The target is a CerR family C-terminal domain-containing protein from Snodgrassella.

Target sequence: MNEFKESERGDLTRRALIDAAIKVFARDGFHAASTRELANSANVNLALINYYFKGKQGLYLAAFEEITTQIKSEIVPVEDKIRLCLEKYDWSTLDKDGRKEILLPLLLEMANTFLKLLTSDKTKEWAQLIMREQQEPTAAFEYVFSTFIRPMLTQIIRLIKVLRNTDEEEAAMITFSVFGLLAVWRVVRTGILRRMNWTTIGEEELQKILPVVHRNIISVVFA

Starting nanobody, numbered sequentially along its chain: QVQLQESGGGLVQAGGSLRLSCTTSGFIYGIAAMSWFRQAPGEEREFVGRIGIYTGRTRYADSVKGRFTISRDNAKNTFYLQMNSLKTEDTAVYYCAAERPLGDPTYWGQGTQVTVSS

The predicted pose of the binder on its target:
Amino acid sequence: MNEFKESERGDLTRRALIDAAIKVFARDGFHAASTRELANSANVNLALINYYFKGKQGLYLAAFEEITTQIKSEIVPVEDKIRLCLEKYDWSTLDKDGRKEILLPLLLEMANTFLKLLTSDKTKEWAQLIMREQQEPTAAFEYVFSTFIRPMLTQIIRLIKVLRNTDEEEAAMITFSVFGLLAVWRVVRTGILRRMNWTTIGEEELQKILPVVHRNIISVVFA
Amino acid sequence: QVQLQESGGGLVQAGGSLRLSCTTSGFIYGIAAMSWFRQAPGEEREFVGRIGIYTGRTRYADSVKGRFTISRDNAKNTFYLQMNSLKTEDTAVYYCAAERPLGDPTYWGQGTQVTVSS
């Protein structure tokens, strides 16, 4: 067996542990999840948790690293568009409508990206893990915040500062209100599905939701 | 991806009027403006007019100013080009376009033929 095949097998085993960790930690939380259950869920030897991750805490952090990497793969392209756009123009030369024409489409593109992530069945466990960490923060929250949340908030707050021609504190509070309009679709999902008589939030449902969310974001931003 | 479908083209006598429609598939997001372009045989695609999605501001090429009007029906995801006082020079394939900010490719429709006879 050559070095490529063993390296590939090790990568597959490491990934199996991370995938199992996301599911088990989302379901049970850090303290209730056992290393035996994690290994069994991944169909791997218990010793490999220590080998790859230096124990349960290391595997927990690795789960958040993986989640953050996947969220960033969706968010960073839009975040970069916002950053480049904000650097491109001398905003003092543009009137309110000029700023709106350039910046509002980008804000709404970011909102759509978040809405799709928040409503996807694929991200259910991710949302559960991140919500637990919001309630009782650990080093995992600090990693998610510094790596993904802070950079993204920085760009959106800058965008709203320019769009509203306002200070950073007001722009930040407007930004948090916009996230509230998005997060509701995850946080109260069961009630929404029951009230709307929907079985899921797929593409058809998103087509109905998006116009409403966009109007609400515009109202909040410009109130 | 946004898909655009033009309709309403056809044959019209000079001095007549025609209304083109551009319908978008699904909800349009990340779009800064909707534009109309036209292309006569053997010529480059020519700008006709533009409407800002969130501002409603319009701009028109000098050749159509005062004769053409762009409007929007948000409820139907539809944009219109009202063409009045048509001239034989207006004969072209007309395309609607969804313009995105900052380096993203413009979405183009397939086009609709307008023929103005003398």
């Amino acid at each position: 067996m050559n070095e490529f095949k063993e390296s590939e097998r090790g990568d597959l085993t490491r990934r199996a542990l991370i995938d199992a960790a996301i599911k088990v930690f989302a379901r049970d939380g850090f303290h209730a999840a056992s290393t035996r259950e994690l290994a069994n869920s991944a169909n791997v030897n218990l010793a490999l948790i220590n080998y790859y991750f230096k124990g349960k805490q290391g595997l927990y952090l690795a789960a958040f690293e993986e989640i953050t990497t996947q969220i960033k793969s969706e968010i960073v392209p839009v975040e970069d568009k916002i950053r480049l756009c904000l650097e491109k123009y001398d905003w003092s030369t543009l009137d309110k409508d000029g700023r709106k024409e350039i910046l509002l489409p980008l804000l709404l593109e970011m909102a759509n990206t978040f809405l799709k992530l928040l409503t996807s069945d694929k991200t259910k466990e991710w949302a559960q893990l991140i919500m637990r960490e919001q309630q009782e923060p650990t080093a995992a929250f600090e990693y998610v915040f510094s790596t993904f949340i802070r950079p993204m908030l920085t760009q959106i707050i800058r965008l709203i500062k320019v769009l509203r021609n306002t200070d950073e504190e007001e722009a930040a509070m407007i930004t948090f209100s916009v996230f509230g309009l998005l997060a509701v679709w995850r946080v109260v999902r069961t009630g929404i599905l029951r009230r709307m008589n929907w079985t899921t939030i797929g593409e058809e449902e998103l087509q109905k939701i998006l116009p409403v969310v966009h109007r609400n974001i515009i109202s909040v931003v410009f109130a | 991806q946004v898909q655009l479908q033009e309709s309403g083209g056809g044959l019209v006598q000079a001095g007549g009027s025609l209304r083109l429609s551009c319908t978008t598939s699904g909800f349009i997001y990340g779009i800064a403006a909707m534009s109309w372009f036209r292309q006569a045989p053997g010529e480059e695609r020519e700008f006709v007019g533009r409407i800002g999605i969130y501002t409603g501001r319009t701009r028109y090429a000098d050749s159509v100013k005062g004769r053409f009007t762009i409007s929007r029906d948000n409820a139907k995801n539809t944009f219109y080009l009202q063409m009045n006082s048509l001239k034989t020079e207006d004969t072209a394939v007309y395309y609607c376009a969804a313009e995105r900010p900052l380096g993203d490719p413009t979405y183009w429709g397939q086009g609709t033929q307008v023929t103005v006879s003398s």

Every structure and every effect on binding described here is a computed prediction, not a measurement.

In the starting design, our first reference, I31 in the binder's CDR1 only grazes target P105. Should I to K at position 31 be avoided?

Yes, predicted binding drops sharply, and the reference stays. The variant cannot be placed reliably on the target, so there are no new contacts to explain the loss. Since isoleucine touches so little of the target, it may instead support the loop's shape in a way that charged lysine cannot.

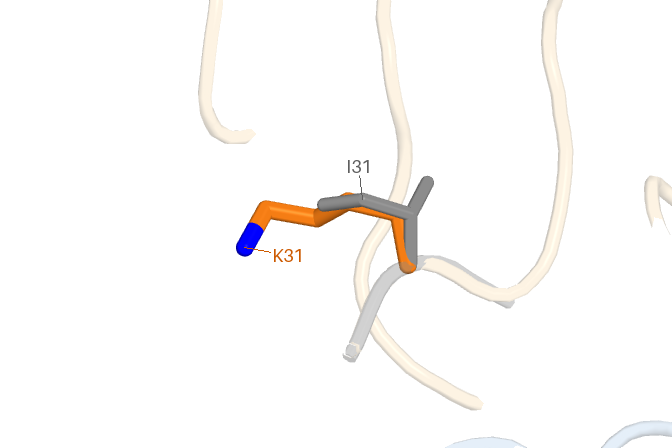
I to K at position 31, with the old side chain gray and the new one orange; target residues, blue in these close-ups, are too distant to be drawn here. Dashes in these pictures mark polar contacts in a single prediction; only those that persist from model to model count as bonds in the text.

G52 in the binder's CDR2 has no side chain and only brushes target E101. True or false: the variant with G to F at position 52 is predicted to outperform the reference in binding the target?

True, it is expected to bind better, and it becomes the reference. F52 rests against target E101, and binder A32 gains contact with target P105, although binder R50 loses its salt bridge to E101. The ring probably fills an empty space well enough to outweigh the lost charge pair.

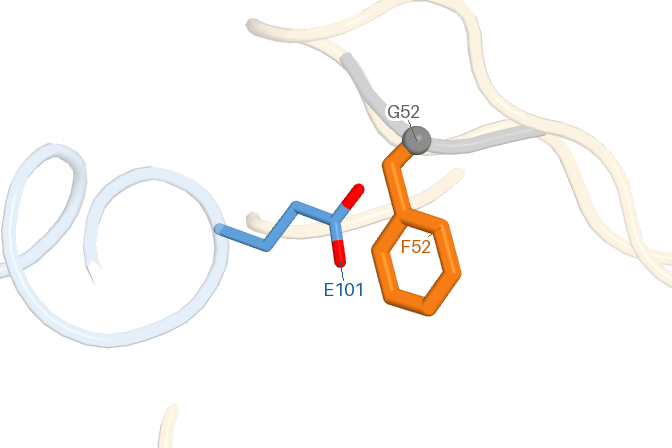
G to F at position 52, shown with target E101.

Binder Y54, also in CDR2, lies against target K100, L104, P105, L108 and I218. What is the predicted binding verdict on Y to M at position 54?

Unfavorable: modelled binding is weaker, and Y54 stays. Methionine still meets target L104, P105 and L108 but loses K100 and I218. Other contacts shift too, with binder F27 losing its backbone hydrogen bond to target Q207. A broad ring seems to cover this largely hydrophobic helical patch better than a slender, flexible chain.

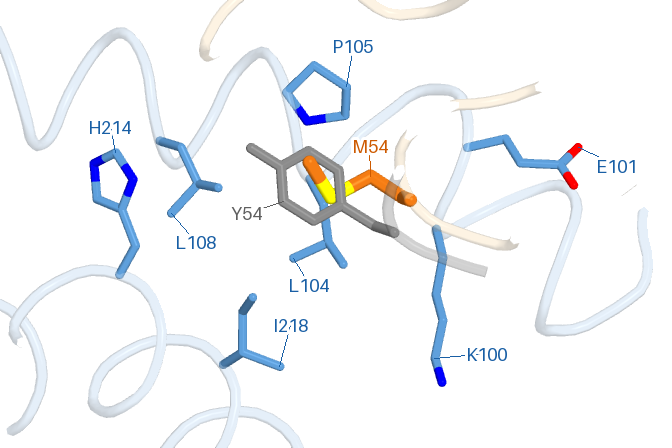
Y to M at position 54, with target residues including K100, L104, P105, L108 and I218.

The ring of binder F52 sits against target E101. Does F to V at position 52 favor predicted binding or disfavor it?

The prediction strongly disfavors it, so F52 remains. No dependable bound arrangement emerges. Valine is hydrophobic too, but it is short and branches next to the backbone, so it may crowd its neighbors without replacing the ring's flat surface.

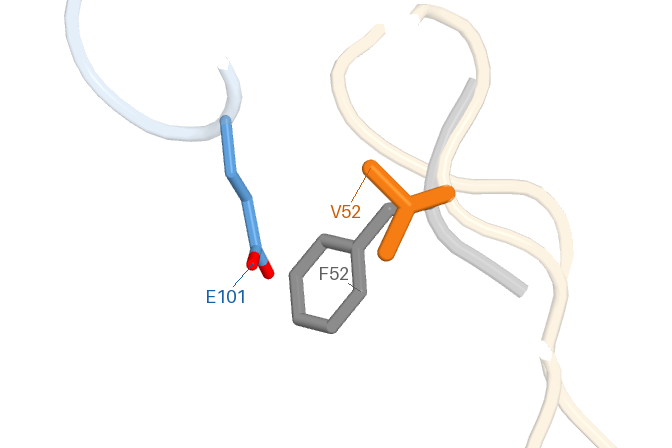
F to V at position 52, shown with target E101.

In CDR3, binder P101 contacts target L106. Would P to T at position 101 be considered an affinity-maturing change in the model?

No, computed affinity stays about flat, and the reference keeps proline. Threonine only skims target L106, while binder F27 loses its backbone hydrogen bond to target Q207 and its contacts with L210 and H214. These losses do not explain a tie, unless the contacts contribute little.

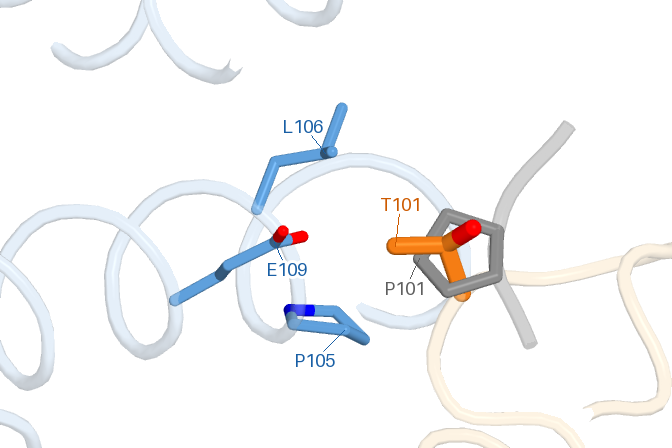
P to T at position 101, with target P105, L106 and E109.

G30 in the binder's CDR1 makes only glancing contact with target P105 and N112. Does the variant with G to P at position 30 gain or lose predicted affinity?

It gains predicted affinity and becomes the reference, carrying F52 along. P30 nestles against target P105, L108 and E109. Binder I28 gains a backbone hydrogen bond to target N112 and contact with L210, and binder P101 reaches target P105. Meanwhile, binder F27 lets go of target Q207, L210 and P211. Proline probably helps both by adding nonpolar surface and by restraining a flexible loop, though this variant cannot separate the two effects.

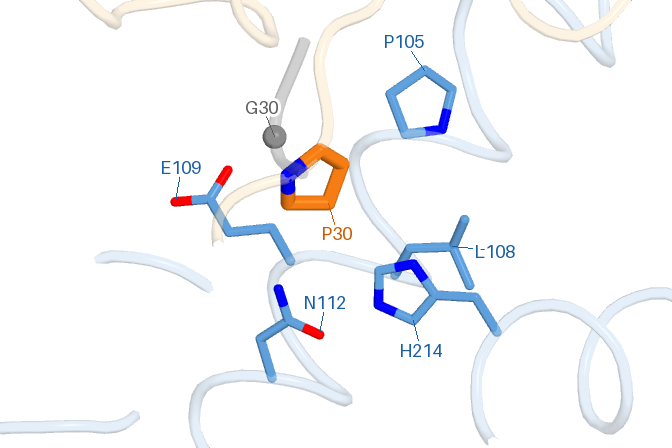
G to P at position 30, with target P105, L108, E109, N112 and H214.

In this reference, Y29 in the binder's CDR1 forms a hydrogen bond with target K116. Should Y to M at position 29 be avoided?

Not necessarily; it is predicted to be neutral, though it is not carried forward. Methionine loses that bond and only brushes target N112. Elsewhere, binder R100 gains a salt bridge to target E109, and binder L102 meets target K88. These CDR3 gains may offset the loss, or the hydrogen bond may simply be worth little.

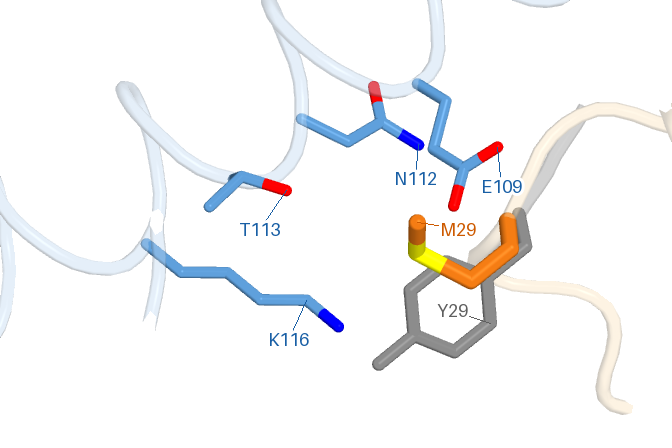
Y to M at position 29, with target E109, N112, T113 and K116.

Next door, binder I28 touches target Q207 and L210, and its backbone hydrogen-bonds to target N112. True or false: the variant with I to Q at position 28 is expected to bind better than the reference?

False, the two roughly tie in the prediction, and I28 stays. Glutamine gives up the contacts with Q207 and L210 but keeps the bond to N112. This suggests that the backbone matters more here than the hydrophobic side chain.

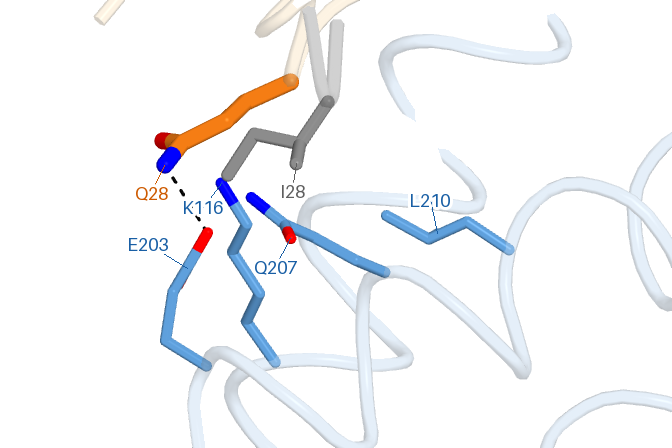
I to Q at position 28, with target K116, E203, Q207 and L210.

Back in CDR2, binder F52 still leans on target E101. What is the modelled binding verdict on F to L at position 52?

Unfavorable: predicted binding is much weaker, and the change is dropped. As with valine, the binder finds no reliable placement. Leucine is longer than valine and similarly nonpolar, so extra reach and hydrophobicity appear insufficient. A branched shape may fit badly in a space that accepts glycine or a flat ring.

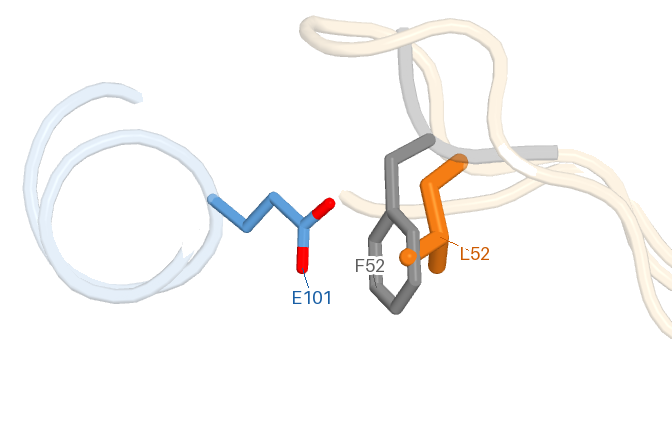
F to L at position 52, shown with target E101.

G103 in the binder's CDR3 has no consistent contact with the target. Does G to F at position 103 favor predicted binding or disfavor it?

The prediction favors it, and F103 joins P30 and F52 in the new reference. The ring lies against target K81, L84 and C85. It likely buries previously unused helical surface, including the nonpolar stem of the lysine, and so widens the area CDR3 covers.

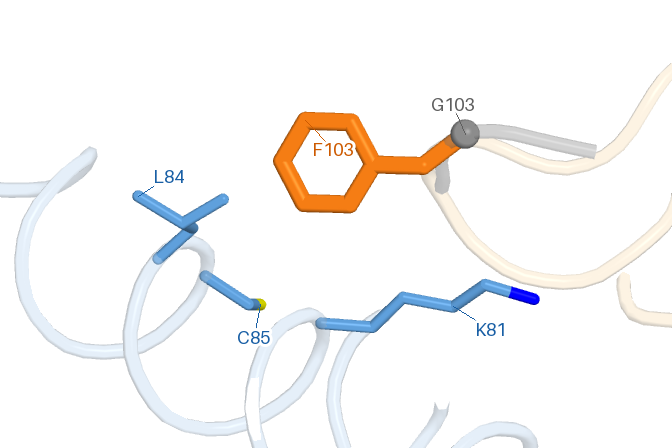
G to F at position 103, with target K81, L84 and C85.

T55 in the binder's CDR2 fits against target D97, K100 and E101 and hydrogen-bonds to E101. Would T to N at position 55 be expected to mature affinity?

No, it severely erodes predicted affinity, and T55 is retained. The modelled complex is too uncertain for new contacts to be read. Asparagine is also small and polar, but its amide probably cannot reproduce the placement of threonine's hydroxyl and methyl groups.

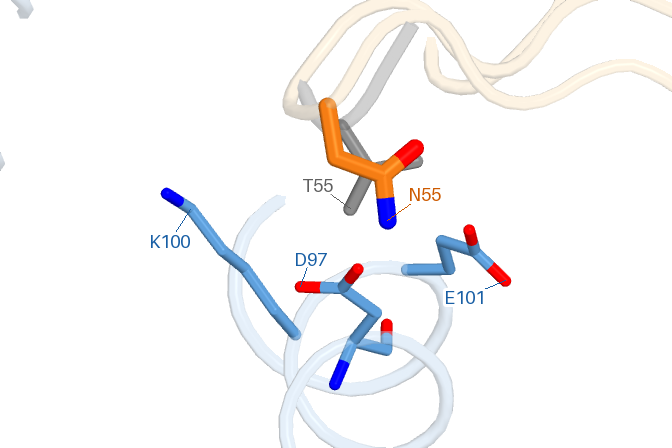
T to N at position 55, with the variant laid onto the reference's pose beside target D97, K100 and E101.

Binder Y29 now rests on target P211 and H214 and makes a backbone hydrogen bond to target N112. Does the variant with Y to R at position 29 gain or lose computed affinity?

Neither; predicted affinity is essentially unchanged, and Y29 stays. Arginine loses those contacts and brings its positive charge near that of target K116. The contacts alone would suggest a penalty and do not explain the tie. Together with the methionine variant, this points to a tolerant position.

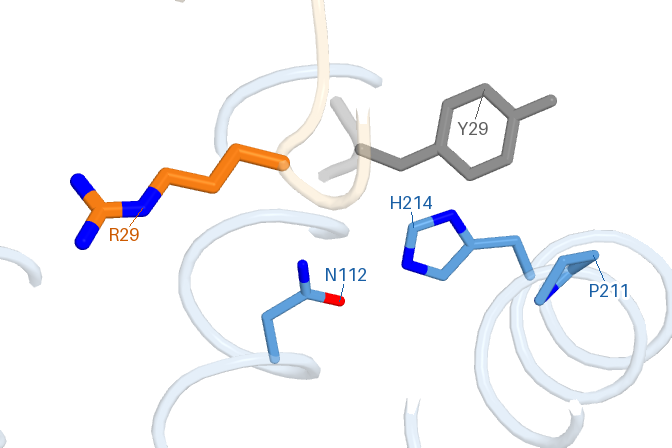
Y to R at position 29, with target N112, P211 and H214.

Binder T55 retains its hydrogen bond to target E101 and its contacts with D97, K100 and E101. Should T to Q at position 55 be avoided?

Yes, modelled binding falls steeply, and the reference stands. Glutamine still touches target K100 and E101 but loses both the D97 contact and the hydrogen bond. With both amides faring badly, the site seems to need threonine's compact geometry, and polarity alone is no substitute.

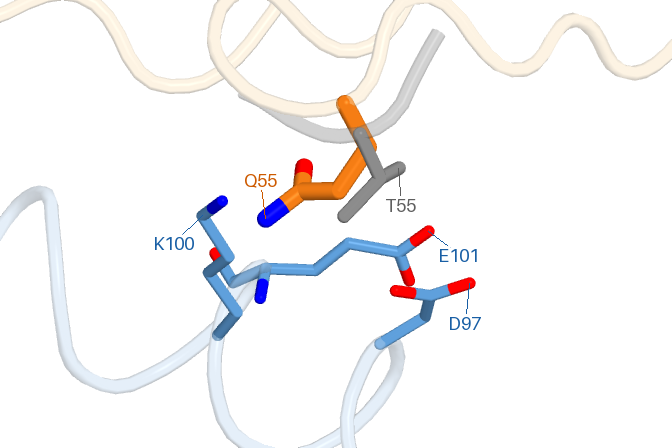
T to Q at position 55, with target D97, K100 and E101.

Binder F52 meets target E101 with a nonpolar ring. True or false: the variant with F to H at position 52 is predicted to outperform the reference?

False, their predicted binding is about equal, so F52 is kept. Histidine rests against E101 as well. It is more polar than phenylalanine but also flat and aromatic, which suggests, given the valine and leucine results, that shape counts for more here than hydrophobicity.

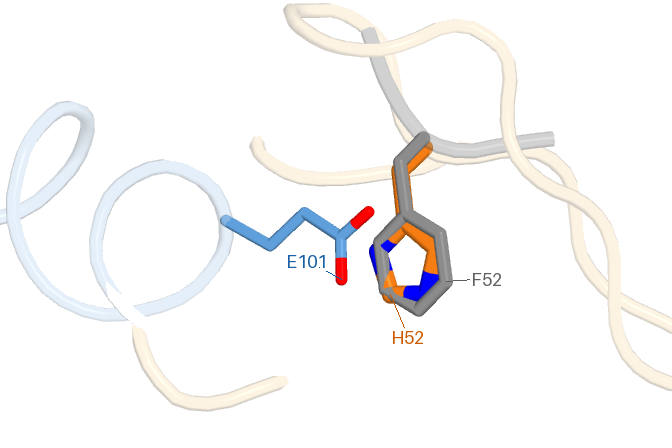
F to H at position 52, shown with target E101.

The best design overall combines G to P at position 30, G to F at position 52 and G to F at position 103. It is predicted to bind far better than the starting nanobody, and its interface is modelled with confidence.

Final sequence: QVQLQESGGGLVQAGGSLRLSCTTSGFIYPIAAMSWFRQAPGEEREFVGRIFIYTGRTRYADSVKGRFTISRDNAKNTFYLQMNSLKTEDTAVYYCAAERPLFDPTYWGQGTQVTVSS

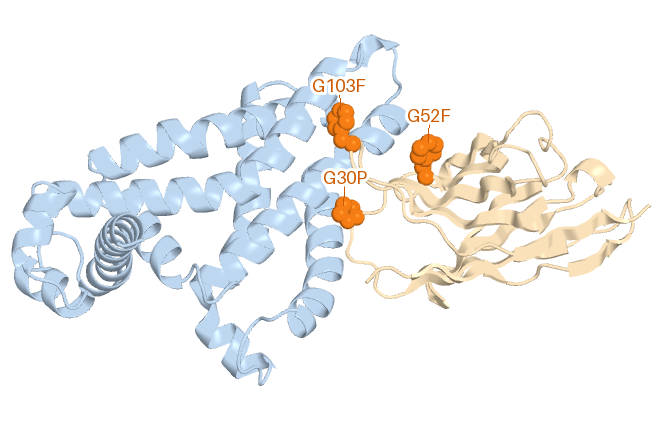
The whole final complex, with the target pale blue, the binder pale orange and the side chains that differ from the start as orange spheres.

Against this target, the predictions favor a binder that covers the helical patch around target L104, P105, L106 and L108. Proline at binder position 30 and a broad tyrosine ring at 54 suit it, with binder A32 and P101 alongside. Near target E101, they favor a flat aromatic ring at binder position 52 and a hydrogen-bonding threonine at 55. Phenylalanine at binder position 103 extends the interface over target K81, L84 and C85. Binder R57 forms modelled salt bridges with target D95 and E101, and binder D104 with target K81, though no variant tests their worth.

Each predicted gain replaces a glycine that makes little or no contact with a ring that reaches the target. The substitutions tried at binder positions 28, 29 and 101 make little difference. The predictions argue against methionine at binder position 54, and strongly against lysine at 31, valine or leucine at 52, and either amide at 55.